Student: The target is bacterial L-threonine 3-dehydrogenase.

Target sequence: MSIKQTKMRAVLKEKAAPGVSFKQVPIPKPQKDEVLVKVVHSSICGTDISIYDWTPWAAGHIKPPQIIGHEMVGKVVEINTKSKTNIKIGDLVSSETHIFCLNCYQCEIKNYHICENMKLFGIGRNGAFAEYATIPLRTTWKNDPKIPVEAMSVQEPLGNAVNVVTKANVKGKKVLIMGLGPTGLCAGMVAKAYGAKEVVGVNRREFRRKLAMKIGFDRVTDKLDKKEYGTFDVVLEMSGNRLGIQIGLDAARIAGKIIAFGIPKENINIDWGKYMINKELSIESVFGRMIWETWKDTTKLLVSGKVDLRKIITHRFKLSEFEKAMKVMKSGECGKVVLTP

Starting binder: SPVYDEDGKPTEAAKRELAAEFRKVAPDLSPATARAAAETILSFQSGGPMSGGGDNTDEESVRLQQADALMRKFGLSEAAARRLVAARWDAFIN

In silico complex, binder last:
Amino acid sequence: MSIKQTKMRAVLKEKAAPGVSFKQVPIPKPQKDEVLVKVVHSSICGTDISIYDWTPWAAGHIKPPQIIGHEMVGKVVEINTKSKTNIKIGDLVSSETHIFCLNCYQCEIKNYHICENMKLFGIGRNGAFAEYATIPLRTTWKNDPKIPVEAMSVQEPLGNAVNVVTKANVKGKKVLIMGLGPTGLCAGMVAKAYGAKEVVGVNRREFRRKLAMKIGFDRVTDKLDKKEYGTFDVVLEMSGNRLGIQIGLDAARIAGKIIAFGIPKENINIDWGKYMINKELSIESVFGRMIWETWKDTTKLLVSGKVDLRKIITHRFKLSEFEKAMKVMKSGECGKVVLTP
Amino acid sequence: SPVYDEDGKPTEAAKRELAAEFRKVAPDLSPATARAAAETILSFQSGGPMSGGGDNTDEESVRLQQADALMRKFGLSEAAARRLVAARWDAFIN
């Protein structure tokens, strides 16, 4: 215990209503098998917009008052464990958001990322939009010091993208990416790094299309030409948009592959006979990051420089400027938005 | 009054209040259609587990998706659907 400060600044969902508060709260104490970190950087994700706006999902999962935020890099300042660990005071760490239980069938077979009793950092417990946070030791990831520190705070979408692209087997393939949010942008970088022949992105926002070209997409468009339907070996459906899903089904070649990642906001009707049978499409799903396989592969990409994750960081704010940062997020005129306490 | 209960379902008060706003901006709606449209918009999911998509969460994208859902479910014109979506956002966001 080396910190003298007893209170910290934090962003809280204080009421079951739109908005947040920025205020002082007690610095949390790490419970058994937890670490306390001093947050260096955090970043905002689309889930944080949902919590800010107080959507049905947020109302069913957030119990105000609660500190929000789940993507961060922090310096370890306290470790509360009797177990052997390679985590040391001063290490720069990130947290896996999916806190697995170790007591369910999926955990028994080592599918931790789809734990049946999962708790979520910054959703089912206090999170990272603060000067300090506690995280479970078992979900603490020690970052390689060769990785730029700011990139450590935005590696979650890259990890998701590694999982998606690995399942897609993109080497030598023509790849369509539907949706150019942070994970879609990362999927393009990973697809190129893994040897895709051509990477084409689709998004209606010019800002996102220009960013995709800067990071190495071969081509981007706001609307896929119908002449291109049936020509893609692989479709990465990152948008979760009803129309984007339909375009992906049409754009995939006969016997093509689709990776389903984006979560739709409504039920999706699919002409099963047309796509699953007559077109013989393969569809595989991805949920998050494989613990720890995709974290290791993400590290390899970042350390080698094959992916420069800083390229998706478009805006930087102090934590105290959270409202300005959220306005940028809600505008859609951004990649990743980074916060500094 | 809360818009959602602890399970994330719209409250009866929220549905009633939003349906009233919908009828102000689209007077031709029946009370039943206004109520069903209010429930549809209030129940519209946006966000999810951190492993899910981070795309199409900006305000304009959400509004367009809501309008599309209203058009498909209730046969509303684009203009009418957009008016209802705008009323939802005005009533509960600002």

All structures and binding outcomes here are computed predictions, not measurements.

What does T57I+L64F do to the binder?

Tutor: Binder Thr57 rests against target Gly46, while binder Leu64 only grazes target Arg204. The variant scores far below the starting design, which remains the current lead. No reliable bound arrangement is predicted, so contacts cannot tell us which change is responsible.

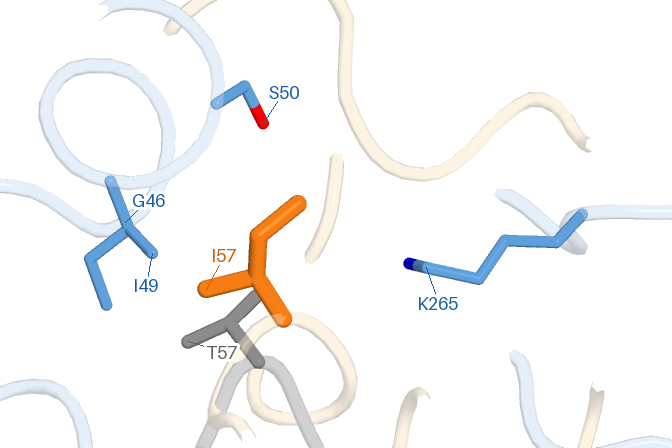
T57I is shown near target Gly46, Ile49 and Ser50, with the old side chain gray, the new one orange and target residues blue. Dashes in these pictures mark polar contacts in a single prediction; a bond that most other predictions lack is treated as absent in the text.

Student: What about G52Y+D58E?

Tutor: Binder Gly52 lightly touches target Phe261 and Ile263. In the same loop, Asp58 forms a salt bridge with target Arg205 and lies against Gly332. This variant ranks far lower and is dropped, with no dependable placement on the target. Tyrosine may crowd the loop, or glutamate may reach too far despite keeping the charge.

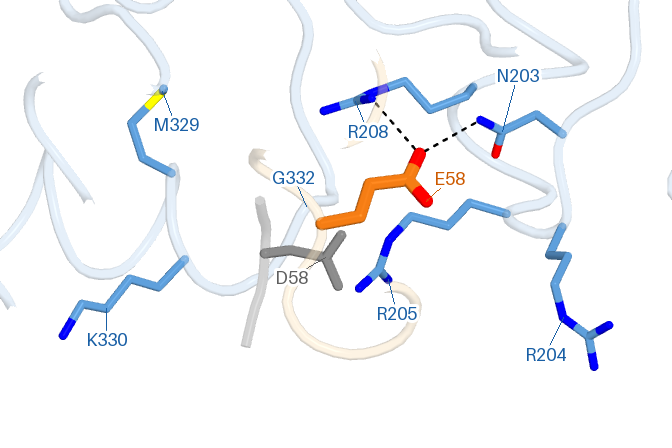
D58E is shown with target Arg204, Arg205, Arg208 and Gly332.

Student: And N56D?

Tutor: Asn56, in the binder's loop, hydrogen-bonds to the backbone of target Ser239. The variant outperforms the start in silico and becomes the current lead. Asp56 only brushes target Asn203, Ser239, Asn241 and Lys265, but binder Pro49 gains packing against target Ile263, and binder Leu64 against target Arg204. Perhaps the loop settles differently, or a negative charge suits this basic neighborhood.

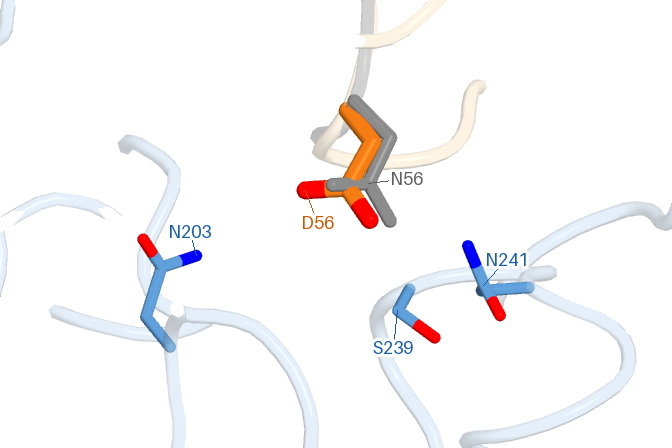
N56D is shown beside target Asn203, Ser239 and Asn241.

Student: How does S43V+L64D fare?

Tutor: Ser43, in the binder's second helix, hardly reaches target Pro56, while Leu64, in its third, now leans on target Arg204. The variant scores far below the current lead and yields no trustworthy complex. An acid near arginine sounds attractive, but aspartate is short and favors helices less than leucine does. Branched valine could also contribute.

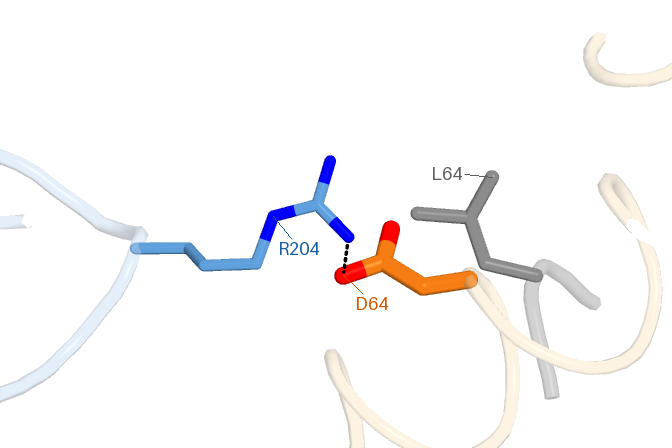
L64D is shown next to target Arg204.

Student: What happens with S43T alone?

Tutor: This alters the same marginal contact between binder Ser43 and target Pro56. It ranks about level with the current lead and is not kept. Threonine touches Pro56 just as faintly. Binder Tyr4 loses packing against target Trp54 and Thr55, and binder Leu64 against target Arg204, suggesting those contacts are dispensable here.

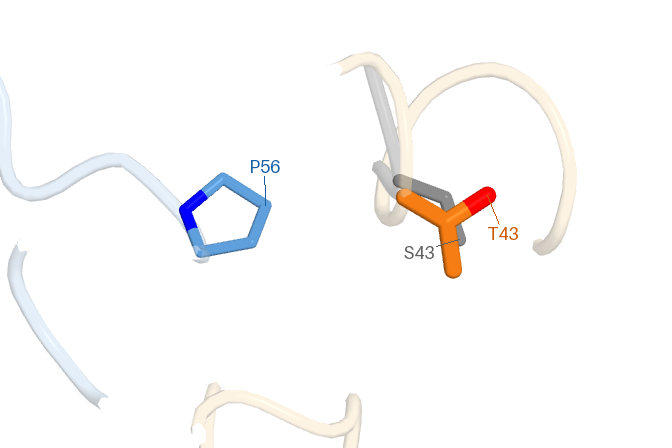
S43T is shown beside target Pro56.

Student: What about Q45N+Q65E?

Tutor: Binder loop residue Gln45 lies against target Pro56, Trp57 and Lys265 and hydrogen-bonds to the Trp57 backbone. Gln65, in the binder's third helix, skims target Asn241 and Lys265. The variant ranks higher, so both changes join the current lead. Asn45 retains the backbone bond, while Glu65 hydrogen-bonds to Asn241 and packs against Lys265, forming a salt bridge. That charge pairing is a plausible cause, though neither change is tested alone.

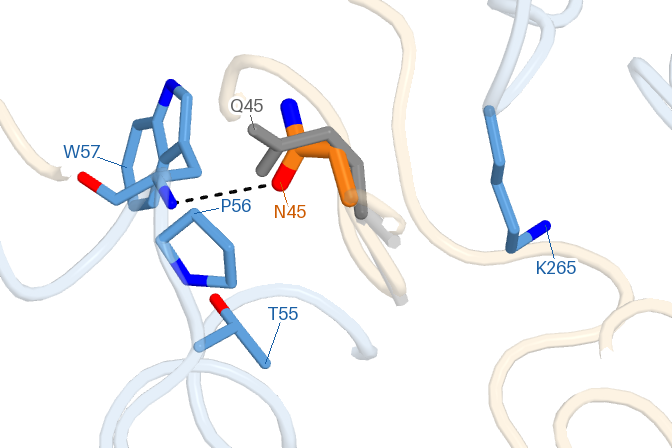
Q45N is shown with target Thr55, Pro56, Trp57 and Lys265.

Student: And L64F+R72K?

Tutor: Binder Leu64 contacts target Arg204. Farther along that helix, Arg72 forms a salt bridge with target Glu266 and rests against target Arg242 despite their like charges. The pair underperforms in silico and is discarded. Phe64 packs against target Leu243 instead, while Lys72 loses the bridge and packing but stays near Arg242. It may keep the repulsion without the compensation, although Phe64 could share the blame.

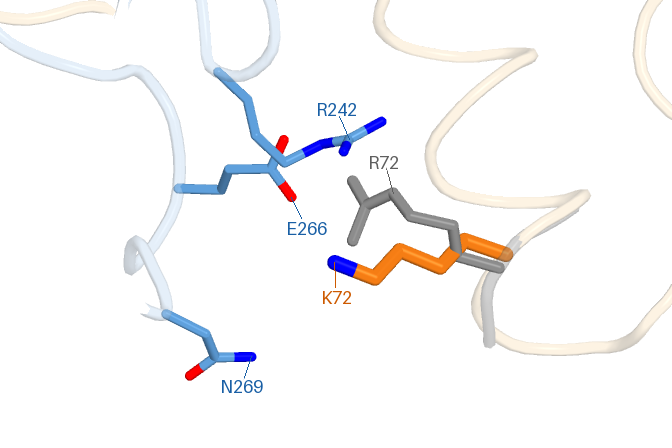
R72K is shown with target Arg242, Glu266 and Asn269.

Student: What does M50L do?

Tutor: Met50, in the binder's loop, nestles among target Thr47, His70, Thr97, Leu120 and Ile123. The variant scores about the same as the current lead, so methionine stays. Leucine lies against target His98, Phe287 and Gly288, apparently trading one patch for a comparable one.

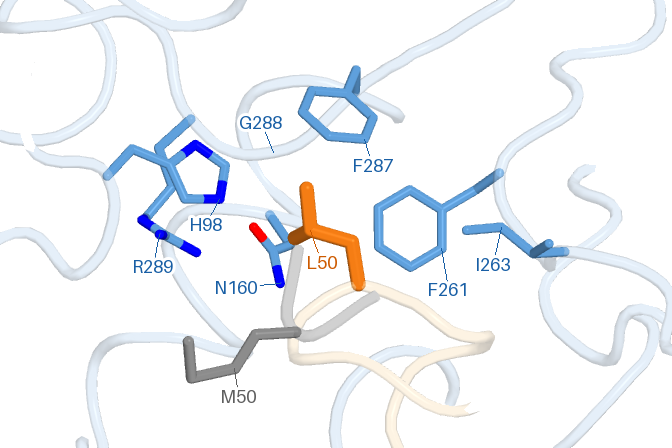
M50L is shown near target His98, Phe287 and Gly288.

Student: How about D5F+G48P?

Tutor: Both are binder loop positions. Asp5 scarcely meets target Ala59, and the Gly48 backbone hydrogen-bonds to target Thr47. This variant ranks lower, leaving the current lead in place. Phe5 packs against target Pro56, and Pro48 keeps the bond while adding contact with target Ile263. However, binder Tyr4 loses target Pro56 and Ala59, and binder Ile93 loses target Asp53. Phenylalanine may displace its neighbor, or proline may restrict the loop.

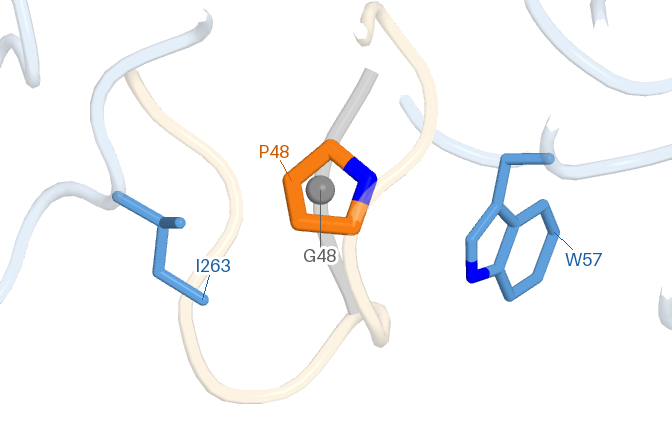
G48P is shown with target Trp57 and Ile263.

Student: And L42R?

Tutor: Leu42, in the binder's second helix, makes only glancing contact with target Pro56. The variant scores far below the current lead and is set aside. Arginine also just grazes Pro56. Binder Asp55 loses packing against target Met238, and binder Glu65 against target Lys265, but these shifts hardly explain so large a drop. Leucine may support the binder's own fold.

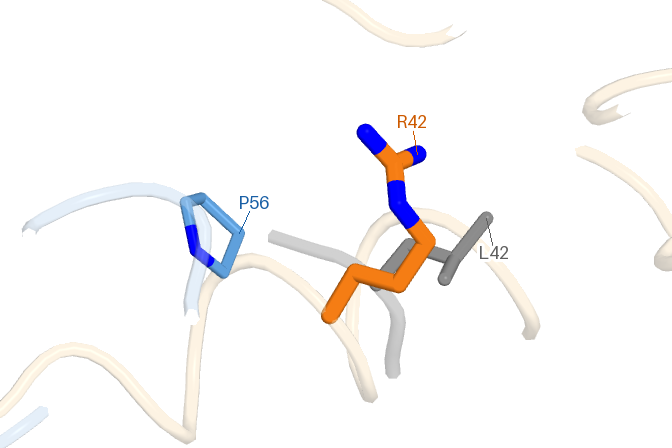
L42R is shown near target Pro56.

Student: What comes of G8W+D55Q?

Tutor: In the binder's loops, Gly8 skims target Pro56, Ala59 and Gly60, while Asp55 contacts target Gly181 and Met238 and hydrogen-bonds to the Gly181 backbone. The variant ranks far lower and is not kept. Trp8 packs against target Gly60 and His61. Gln55 moves to target Ser239 and bonds to the Ile263 backbone. Losing the acid's charge or glycine's flexibility may outweigh these new contacts.

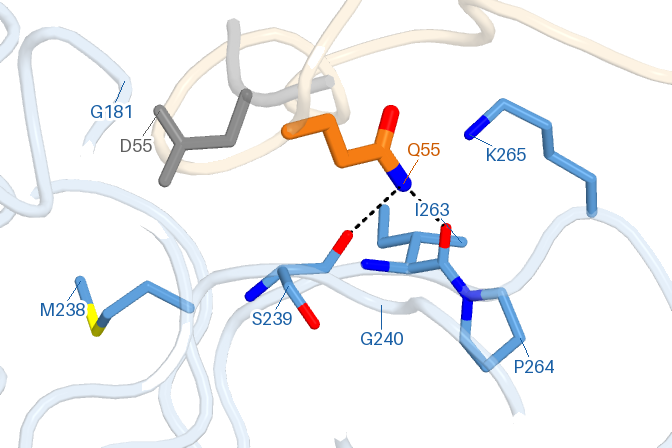
D55Q is shown with target Gly181, Met238, Ser239 and Ile263.

Student: What about F44L+D58Q?

Tutor: Binder Phe44 lies against target Lys265 and Glu266. Binder Asp58 now forms salt bridges with target Arg204 and Arg205 and touches Gly332. The pair underperforms the current lead by a wide margin in silico, and no convincing complex emerges. Neutral glutamine cannot form those bridges. Since the glutamate variant also falls far, length may matter alongside charge, but each comes with another change.

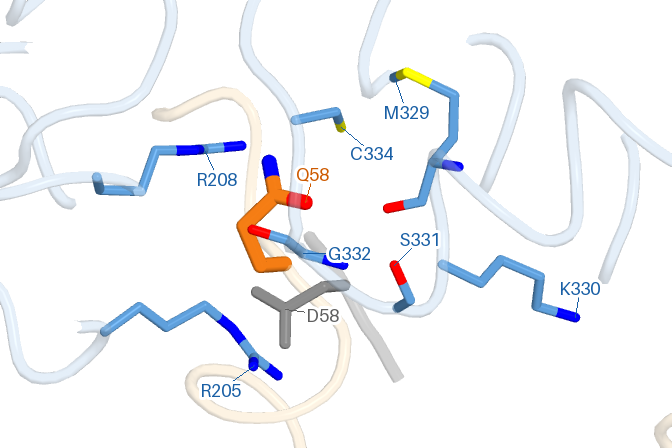
D58Q is shown with target Arg205, Arg208 and Gly332.

Student: How does Y4L+P49Y compare?

Tutor: Binder Tyr4 rests on target Thr55, Pro56 and Ala59, while binder Pro49 lightly touches target Thr47, Trp57, Ile263 and Phe287. The variant scores below the current lead and is dropped. Leu4 contacts target Trp54 and Pro56. Tyr49 packs widely, including against target Trp57 and Phe287, and hydrogen-bonds to His98, Glu156 and Arg289. Meanwhile, binder Glu60 loses its salt bridge with target Arg204. Fitting the new ring may disturb the interface, or removing the ring at position 4 may be costly.

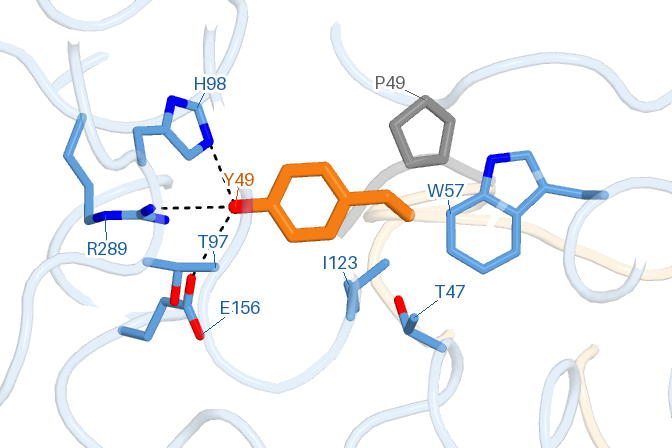
P49Y is shown among target Trp57, His98, Glu156 and Arg289.

Student: And S61D+A91K?

Tutor: Ser61, in the binder's third helix, hydrogen-bonds to target Arg204. Ala91, in its fourth, has no lasting target contact. This variant ranks higher and becomes the current lead. Asp61 forms a salt bridge with Arg204 and both touches and hydrogen-bonds to target Asn241. The backbones of binder Met50, Ser51 and Gly54 gain bonds to target Asn160, Gly288 and Thr47, respectively, while binder Asp55 leaves target Gly181 and Met238. Lys91 makes no steady contact, so Asp61 seems the likelier cause, though it is not isolated.

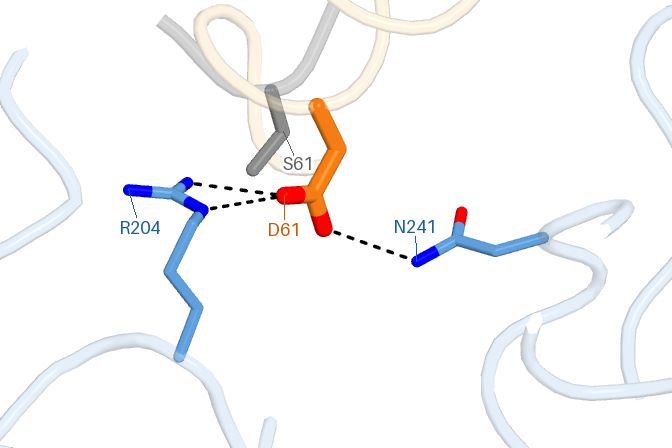
S61D is shown with target Arg204 and Asn241.

Student: What does Y4F+G47Q do?

Tutor: Binder Tyr4 still sits on target Thr55, Pro56 and Ala59, and binder Gly47 brushes target Ser50 and Trp57. The variant ranks roughly even with the current lead and is not adopted. Phe4 keeps that packing and adds target Trp54, suggesting the hydroxyl is unnecessary. Gln47 only grazes target Trp57, Ile263 and Pro264, and gains and losses nearby in the loop may cancel.

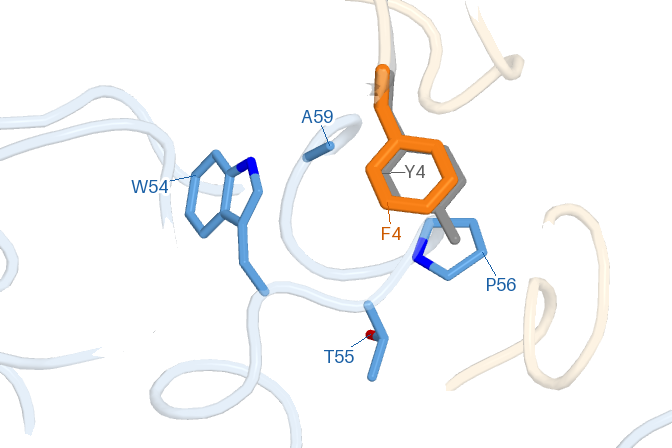
Y4F is shown with target Trp54, Thr55, Pro56 and Ala59.

Student: Which design is best overall?

Tutor: The one carrying Q45N+N56D+S61D+Q65E+A91K. It scores far above the start, and its interface is predicted with confidence.

Final binder: SPVYDEDGKPTEAAKRELAAEFRKVAPDLSPATARAAAETILSFNSGGPMSGGGDDTDEEDVRLEQADALMRKFGLSEAAARRLVAARWDKFIN

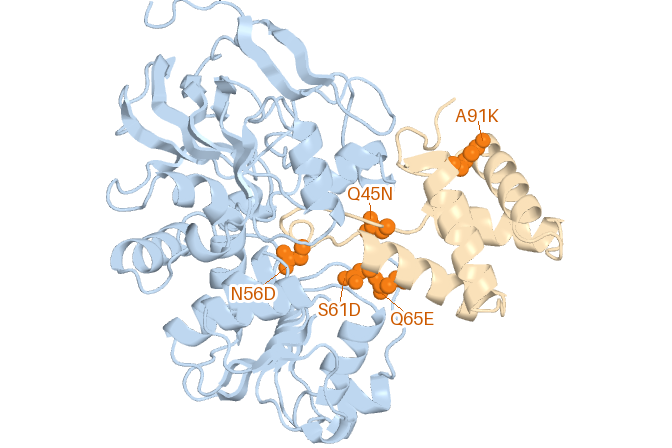
The whole final complex is shown with the target pale blue, the binder pale orange and side chains that differ from the start as orange spheres.

Student: So what does this target want from a binder?

Tutor: The predictions favor well-placed acids along the binder's long loop and third helix. Asp58 and Asp61 pair with target Arg204, Asp58 also with Arg205, and binder Glu65 with target Lys265. In the final model, binder Asp55 pairs with target Lys336, while binder Asp56 hydrogen-bonds to target Thr183 and Gly184. Binder Glu59, Asp68 and Arg72 extend the charge matching to target Lys330, Arg242 and Glu266, respectively. Among the retained changes, only N56D shows its benefit alone.

They also favor keeping the binder's loop glycines at 48, 52 and 54, whose backbones bond to the target. Packing comes from binder Phe44, Pro49, an aromatic ring at 4, and methionine or leucine at 50.

The clearest thing to avoid is arginine in place of binder Leu42. With less certainty, because the changes come in pairs, the predictions disfavor replacing binder Asp55, Thr57, Asp58, Leu64 or Arg72, or putting large rings at 5, 8, 49 or 52. Extra contacts alone do not ensure stronger predicted binding, which seems to depend on matching the target's charges while preserving the loop's fit.